# Antibody substitutions against ferrous iron transport protein A

The target is bacterial ferrous iron transport protein A: METRTLDQVKKGNFITIMHLPSGTIKVQLIRIGISEGDKVLCLERLPGGTIVIQKNRQEIAIGYDLARQIKFTAH

The starting antibody's heavy (HC) and light (LC) variable domains, each numbered sequentially, are: VH: QITLKESGPTLVKPTQTLTLTCTFSGFGLTTKFVGVSWIRQPPGKALEWLASINGKDKKYNNPSLKSRLTVTKDTSKNQVVLTMTNMDPVDTATYYCARAENIVLSGYPFNVWGQGTLVTVSS VL: DIQMTQSPSSLSTSVGDRVTITCRASQGIDINLAWYQQKPGKAPKLLIYAAEILRSGVASRFSGSGSGTDFTFTISSLQPEDVATYFCQQGYNLPPTFGQGTKLEIK

Computed backbone of the complex, before any changes:
Amino acid sequence: METRTLDQVKKGNFITIMHLPSGTIKVQLIRIGISEGDKVLCLERLPGGTIVIQKNRQEIAIGYDLARQIKFTAH
Amino acid sequence: QITLKESGPTLVKPTQTLTLTCTFSGFGLTTKFVGVSWIRQPPGKALEWLASINGKDKKYNNPSLKSRLTVTKDTSKNQVVLTMTNMDPVDTATYYCARAENIVLSGYPFNVWGQGTLVTVSS
Amino acid sequence: DIQMTQSPSSLSTSVGDRVTITCRASQGIDINLAWYQQKPGKAPKLLIYAAEILRSGVASRFSGSGSGTDFTFTISSLQPEDVATYFCQQGYNLPPTFGQGTKLEIK
């Protein structure tokens, strides 16, 4: 069971967010609707490493430097 | 590799209109999450943001420059064009185009810049 | 417009020293702050965004902190290649605005 960071996610995969970086960043992510345990779809990978995810029909772009700090498991 | 490059005249006369082209590669300008901005820096002074356009053709202009600015894009050529009317010697600056992303927690940073082009406004 | 005020305006210090630069916003901007490095004749380089997120490929001696109105940029151990002007930028409101810069030199 290998944990991977979100910058490694593949387009079209359903995933579960397992770990967010602690502190202020985690608080701000929760404020915008991204929590540990969330099940999301990877919609796109943009040039430069940005990941676009979909949760409840909402599209959210996560930059590479933050994506590499978020852990997930694939379904 | 993401790159941007500014092109256009380096000398304009007062009252003339400046047209600058930003040619970029390594990304497309097609989503609401990616934009190209124009930012200038007068010699020895702070950077000033001018205008932005995103992949869904949403445009933003610095209100301090009123209606002097027009920004457009040509997605098929990977180009963004800035037009600035009624140039004055105080507009002498290095003009940059830069890529920005609308990402969570970003604060709209400019993550890749062109090399810049010096535009001198003089008679 | 949100004004960004940096301190100090210039700084001369020795290789290996800790460098601290501060940036204050004229109103609260949460964590919507970026730090740039600019060397003479070159475009700015983004080092840090969201107050503390270090961009990939940037040396770990660079760090940022703060929220609200008061922000700090730190170089833990100054290296010769760090001679540059450093400035902050808020992205909370349009227009995004930049600090006037801190010129960093080595004694």

All structures and outcomes here are computed predictions about the interface, not measurements.

## LC p.Asn32Ala

Does trimming this CDR-L1 asparagine to alanine matter? The candidate ranks about level with the starting design, which remains the incumbent. Neither side chain makes steady contact with the target, so removing the amide apparently costs little.

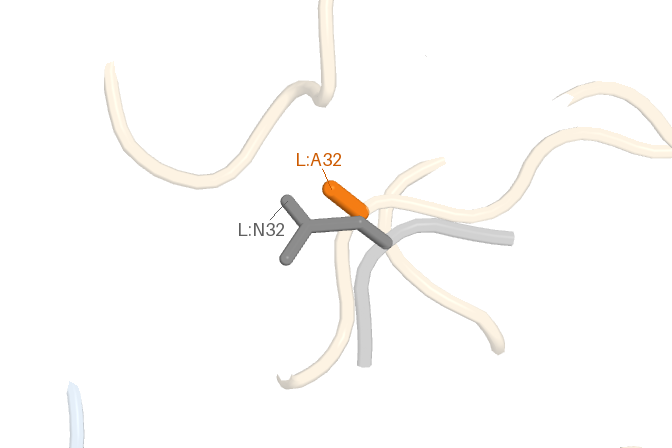
LC p.Asn32Ala is shown with the old side chain gray and the new orange; target residues, blue elsewhere, are too distant to draw. Each close-up shows one of several predicted models, with close polar atoms joined by dashes; a bond that most other predictions lack is treated as absent in the text.

## HC p.Gly26Ile + HC p.Val104Tyr + LC p.Ile31His

What follows from enlarging residues in CDR-H1 and CDR-H3 while placing histidine in CDR-L1? By the model, binding becomes far less likely.

HC Val104 packs against target Ile32 and Ile62. Tyrosine keeps the backbone hydrogen bond to target Ala61 and reaches Gln28, Leu29 and Ile60, but loses Ile62. The other substituted positions only graze the target, so an oversized ring is a plausible, unproven cause.

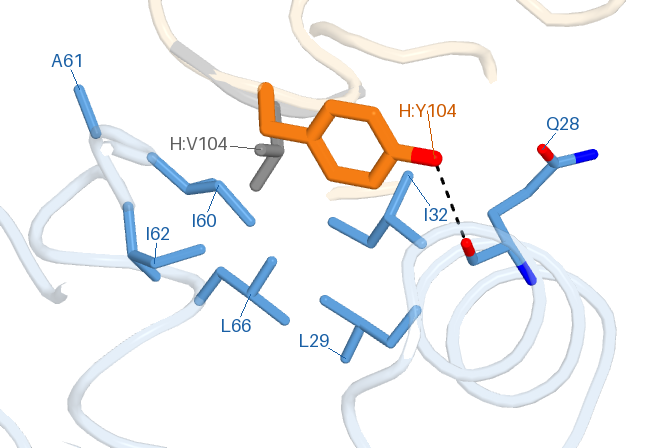
HC p.Val104Tyr is shown with target Gln28, Leu29, Ile32, Ile60 and Ile62.

## HC p.Gly26Phe + HC p.Ile103Tyr

How do these aromatic rings in CDR-H1 and CDR-H3 fare? The candidate ranks lower than the incumbent.

HC Tyr103 retains isoleucine's contacts with target Ala61 and Gly63 and adds Ile62, while HC position 26 still just brushes target Pro47. The contacts do not explain the decline.

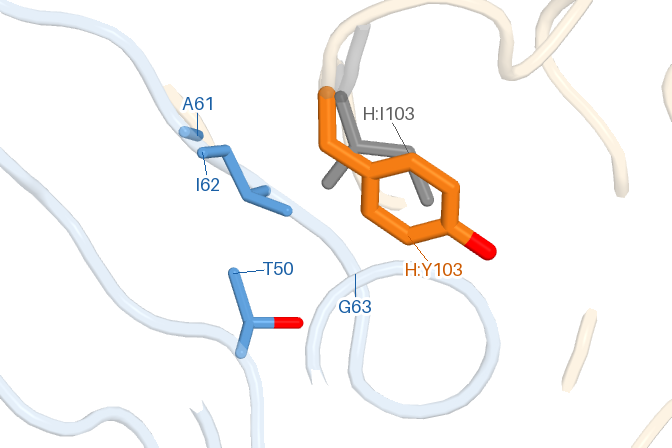
HC p.Ile103Tyr is shown with target Thr50, Ala61, Ile62 and Gly63.

## HC p.Ile103Leu + HC p.Ser106Ala + LC p.Ile31Leu

What do these conservative changes in CDR-H3 and CDR-L1 do? The candidate ranks higher and becomes the incumbent.

LC Ile31 hardly reaches the target, whereas leucine, branching farther from its backbone, packs against the target's helical Thr24, Ile25 and Gln28. HC Leu103 keeps target Ala61 and Gly63, and HC position 106 still lacks steady contact. HC Val104 gains target Leu29 and Ile60, and LC Tyr49 gains a hydrogen bond to target Asp65's backbone. Closer packing may explain the rise, but no substitution is isolated.

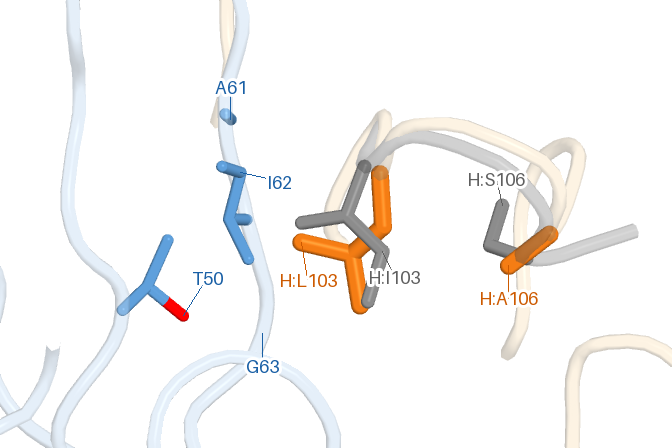
HC p.Ile103Leu + HC p.Ser106Ala is shown with target Thr50, Ala61, Ile62 and Gly63.

## HC p.Val104Phe + LC p.Glu52Gly + LC p.Leu54Arg

What if phenylalanine enters CDR-H3 alongside glycine and arginine in CDR-L2? The ranking falls far below the incumbent's.

Like tyrosine, HC Phe104 gains target Gln28 and loses Ile62, again suggesting a poor fit for rings. LC Gly52 gives up glutamate's packing against target Ile25, and LC position 54 stays peripheral. LC Leu31 also loses target Ile25 and Gln28, and HC Leu105 loses target Leu29, so the cost may be shared.

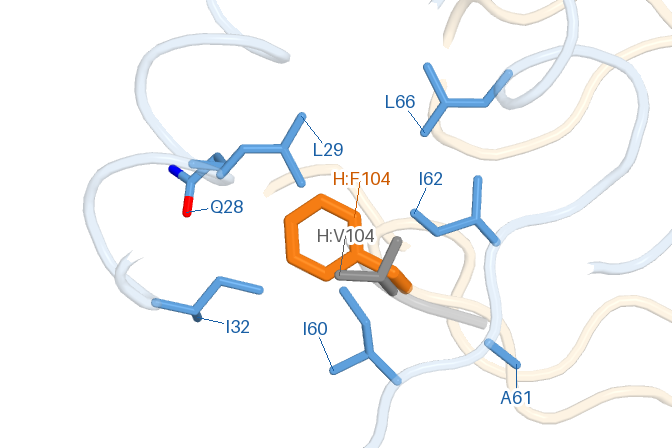
HC p.Val104Phe is shown with target Gln28, Leu29, Ile32, Ile60 and Ile62.

## HC p.Leu103Asp + LC p.Ile53Phe + LC p.Arg55Lys

How does an acid in CDR-H3 combine with phenylalanine and lysine in CDR-L2? The model finds this candidate much less likely to bind.

HC Asp103 trades packing against target Ala61 and Gly63 for a hydrogen bond to the latter's backbone, perhaps too little to repay taking a charge out of water. Neighboring HC Val104 loses target Leu29 and Ile62. LC Phe53 exchanges target Asp65 for Gln69, which may also matter, while LC position 55 stays marginal.

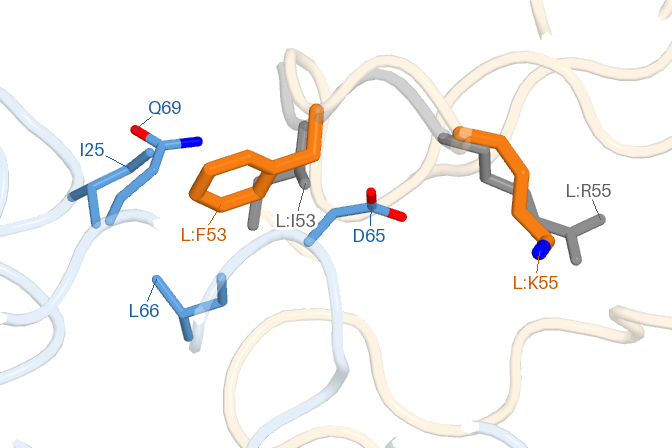
LC p.Ile53Phe + LC p.Arg55Lys is shown with target Ile25, Asp65, Leu66 and Gln69.

## HC p.Leu103Val + LC p.Leu31Thr

What happens when both recently introduced leucines become shorter, beta-branched residues? The candidate ranks lower, so the leucines stay.

HC Val103 still meets target Ala61 and Gly63 and adds Ile62. LC Thr31, however, loses leucine's packing against target Thr24, Ile25 and Gln28, and HC Leu105 slips off target Ile25. Poorer coverage of this helix is the likelier explanation.

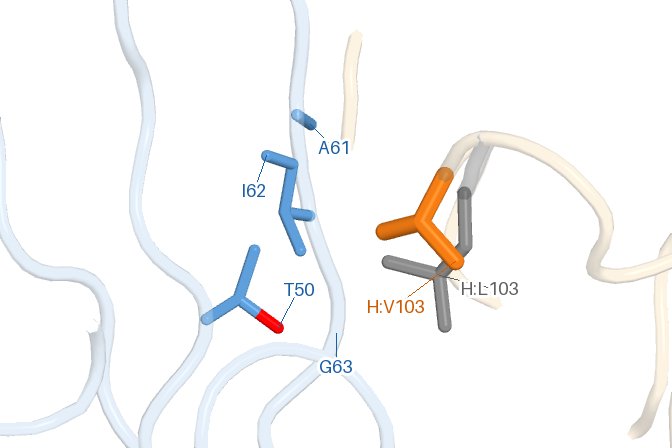
HC p.Leu103Val is shown with target Thr50, Ala61, Ile62 and Gly63.

## LC p.Glu52Met + LC p.Ile53Tyr

Do methionine and tyrosine suit CDR-L2? Together they make binding less likely in the model.

LC Met52 loses glutamate's contact with target Ile25. LC Tyr53 keeps target Ile25, Asp65 and Leu66 and adds Gln69, but HC Val104 parts from target Leu29. The ring's extra reach apparently does not offset these losses.

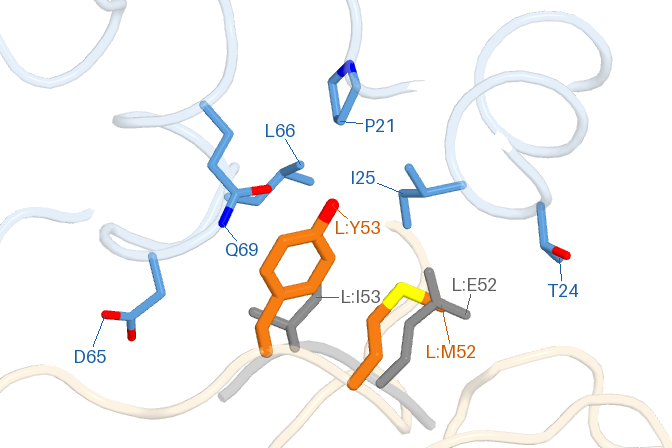
LC p.Glu52Met + LC p.Ile53Tyr is shown with target Ile25, Asp65, Leu66 and Gln69.

## HC p.Tyr108Trp + LC p.Asn32Ala

What comes of pairing a CDR-H3 tryptophan with the earlier CDR-L1 alanine? This candidate ranks higher, and both substitutions carry forward.

Neither position steadily touches the target before or after. HC Val104 even loses target Ile32, and LC Tyr49 its bond to target Asp65's backbone, so contacts leave the gain unexplained. Because the alanine alone was neutral, tryptophan or the pairing probably acts indirectly.

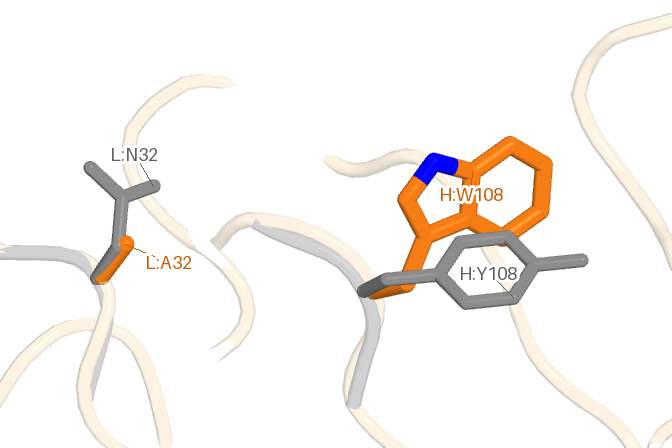
HC p.Tyr108Trp + LC p.Asn32Ala is shown with no target residue in range.

## HC p.Phe33Tyr + HC p.Leu105Asn + LC p.Tyr49Lys

How do more polar residues fare in CDR-H1, CDR-H3 and the LC framework? The candidate ranks far lower.

In the incumbent, HC Phe33 covers the target's strands, HC Leu105 lies against target Ile25, Gln28 and Leu29, and LC Tyr49 hydrogen-bonds to target Asp65. The candidate cannot be placed reliably, so its contacts are unknown, and disrupted hydrophobic packing is only a guess.

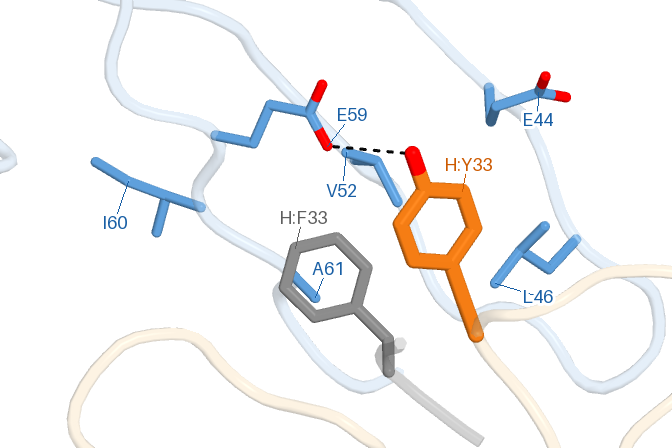
HC p.Phe33Tyr is shown with target Val52, Glu59, Ile60 and Ala61.

## HC p.Arg99Phe + HC p.Val104Ile + LC p.Arg55Lys

What about a more hydrophobic CDR-H3 with lysine in CDR-L2? Binding is predicted to be less likely.

HC Ile104 adds target Ile32, and LC Lys55 forms a salt bridge with target Asp65, which arginine only skimmed. Yet HC Phe99 cannot supply arginine's hydrogen bond to target Pro47's backbone, and framework HC Ile2 leaves that proline too. Releasing this loop may outweigh the gains.

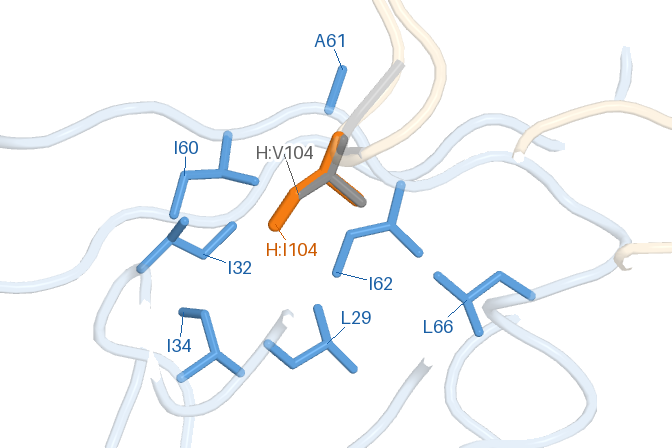
HC p.Val104Ile is shown with target Leu29, Ile32, Ile60, Ala61 and Ile62.

## HC p.Pro109Ile

Does replacing this CDR-H3 proline change anything? The candidate is more likely to bind, by the model, and becomes the incumbent.

Neither residue holds a target contact, but LC Tyr49 regains its hydrogen bond to target Asp65's backbone. Proline restricts backbone geometry, so isoleucine may let the loop settle differently.

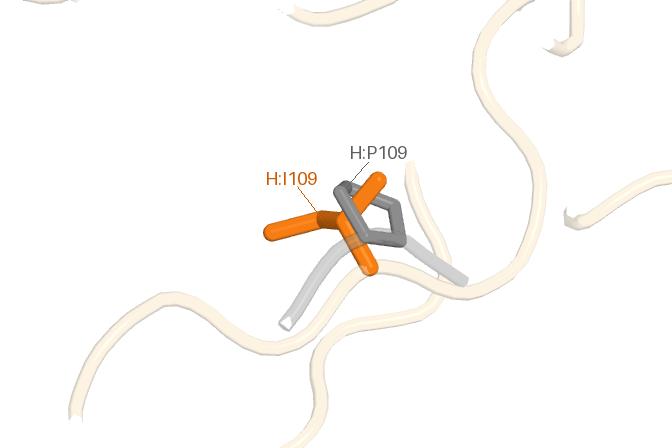
HC p.Pro109Ile is shown with no target residue in range.

## HC p.Phe33Asn

Can asparagine stand in for this CDR-H1 phenylalanine? The substitution lowers the ranking.

The ring spans target Val52, Glu59, Ile60 and Ala61, whereas asparagine reaches only Ala61. HC Lys32 picks up target Glu59 without making up the difference, suggesting that these strands favor broad nonpolar cover.

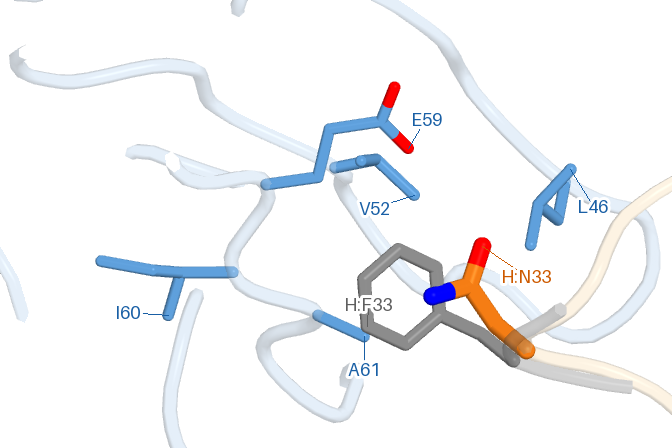
HC p.Phe33Asn is shown with target Val52, Glu59, Ile60 and Ala61.

## HC p.Asn102Phe

What does the reverse exchange do in CDR-H3? The ranking hardly moves, and the incumbent stays. Both side chains merely brush target Ala61, so the added hydrophobic surface seems to go unused.

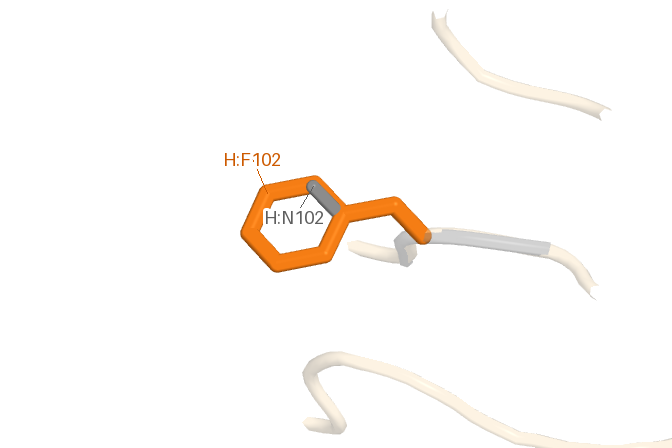
HC p.Asn102Phe is shown with no target residue close enough to draw.

## HC p.Phe27Asn + HC p.Leu105Val

How do smaller side chains in CDR-H1 and CDR-H3 compare? The model rates binding less likely.

HC Asn27 loses the ring's packing against target Pro47, and HC Ile2 also lets go. HC Val105 keeps target Gln28 and Leu29 but misses Ile25. Either loss could matter, despite a new hydrogen bond from LC Asp30 to target Gln28.

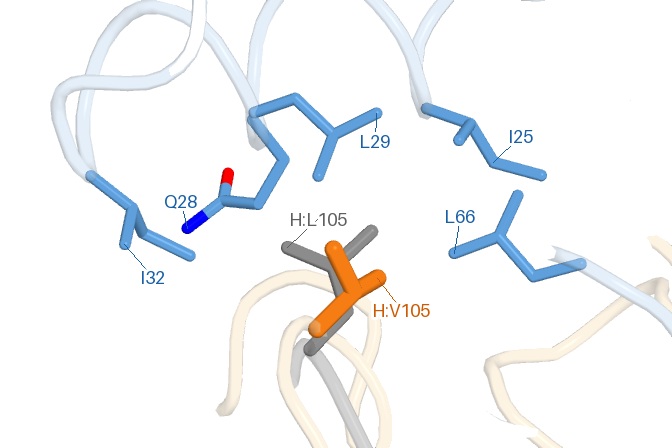
HC p.Leu105Val is shown with target Ile25, Gln28 and Leu29.

## HC p.Phe27Tyr + HC p.Arg99Thr

What if the CDR-H1 ring gains a hydroxyl while the CDR-H3 arginine becomes threonine? The candidate ranks below the incumbent.

HC Tyr27 only grazes target Pro47, and HC Thr99 lacks arginine's bond to its backbone. HC Phe33 shifts from target Ile60 and Ala61 toward Leu46. A new salt bridge between HC Lys32 and target Glu59 apparently cannot compensate.

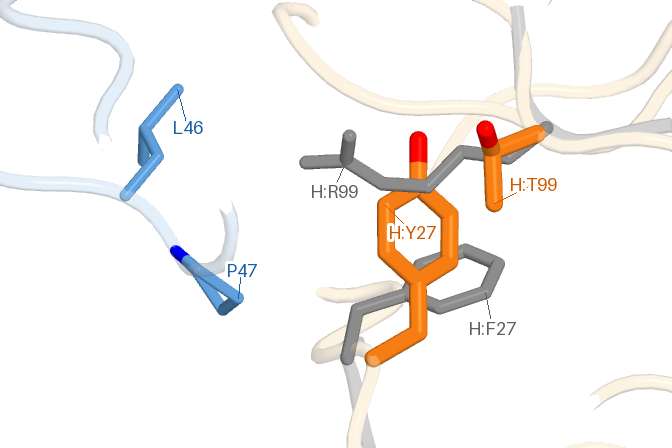
HC p.Phe27Tyr + HC p.Arg99Thr is shown with target Leu46 and Pro47.

## HC p.Gly26His + LC p.Tyr49Phe

What results from adding histidine to CDR-H1 and removing a framework hydroxyl? Binding is about equally likely in the model, and neither substitution is kept.

LC Phe49 still rests against target Asp65 without tyrosine's hydrogen bonds, suggesting that they contribute little. HC position 26 stays at the fringe of target Pro47.

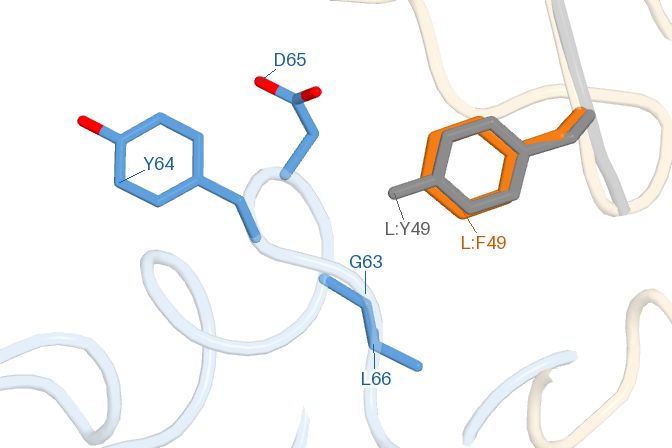
LC p.Tyr49Phe is shown with target Gly63, Tyr64, Asp65 and Leu66.

## LC p.Asp30Gln + LC p.Tyr49Ile

And if that framework ring becomes isoleucine, with glutamine in CDR-L1? The candidate ranks about the same, leaving the incumbent in place.

LC Ile49 loses steady contact with target Asp65, but LC Arg55 now packs there, possibly compensating. LC position 30 scarcely meets target Gln28 either way.

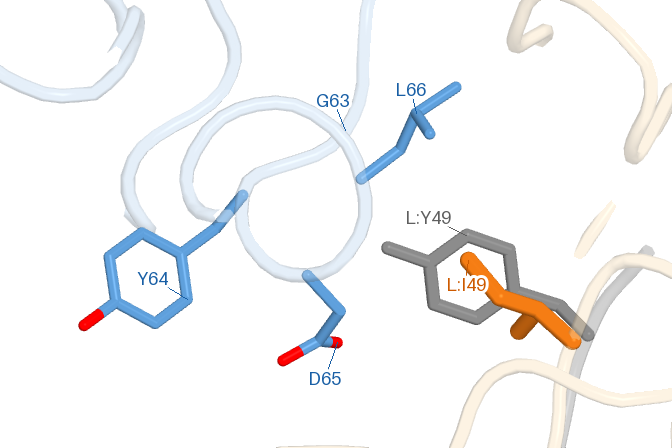
LC p.Tyr49Ile is shown with target Gly63, Tyr64, Asp65 and Leu66.

## What the predictions favor

The best design carries HC p.Ile103Leu + HC p.Ser106Ala + HC p.Tyr108Trp + HC p.Pro109Ile + LC p.Ile31Leu + LC p.Asn32Ala. It ranks far higher than the start, with a confidently predicted interface.

Its sequence is: VH: QITLKESGPTLVKPTQTLTLTCTFSGFGLTTKFVGVSWIRQPPGKALEWLASINGKDKKYNNPSLKSRLTVTKDTSKNQVVLTMTNMDPVDTATYYCARAENLVLAGWIFNVWGQGTLVTVSS VL: DIQMTQSPSSLSTSVGDRVTITCRASQGIDLALAWYQQKPGKAPKLLIYAAEILRSGVASRFSGSGSGTDFTFTISSLQPEDVATYFCQQGYNLPPTFGQGTKLEIK

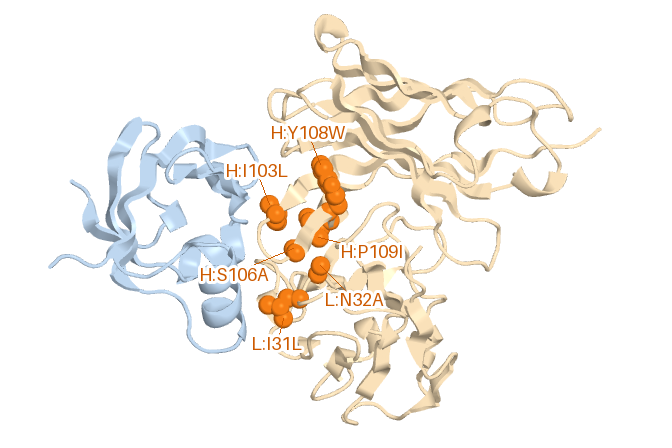
The final complex shows the target in pale blue, the antibody in pale orange and the substituted side chains as orange spheres.

The predictions favor aliphatic side chains of moderate size: LC Leu31 and HC Leu105 on the target helix around Ile25 and Gln28, HC Leu103 over target Ala61 and Gly63, and HC Val104 between helix and strand, its backbone bonded to target Ala61. They also favor aromatic HC Phe33 across the strands, with HC Phe27 packing against target Pro47 and HC Arg99 bonding to its backbone. LC Glu52 and LC Ile53 add cover over target Ile25. Away from direct contact, HC Ile109 is preferred, as is HC Trp108 with LC Ala32, while LC Tyr49's hydrogen bonds appear dispensable.

The model disfavors asparagine at HC position 33. Evidence from combined substitutions also argues against rings at HC position 104 or LC position 53, an acid at HC position 103, shortening the helix-facing leucines and replacing HC Arg99. New polar contacts do not rescue the candidates that surrender this packing.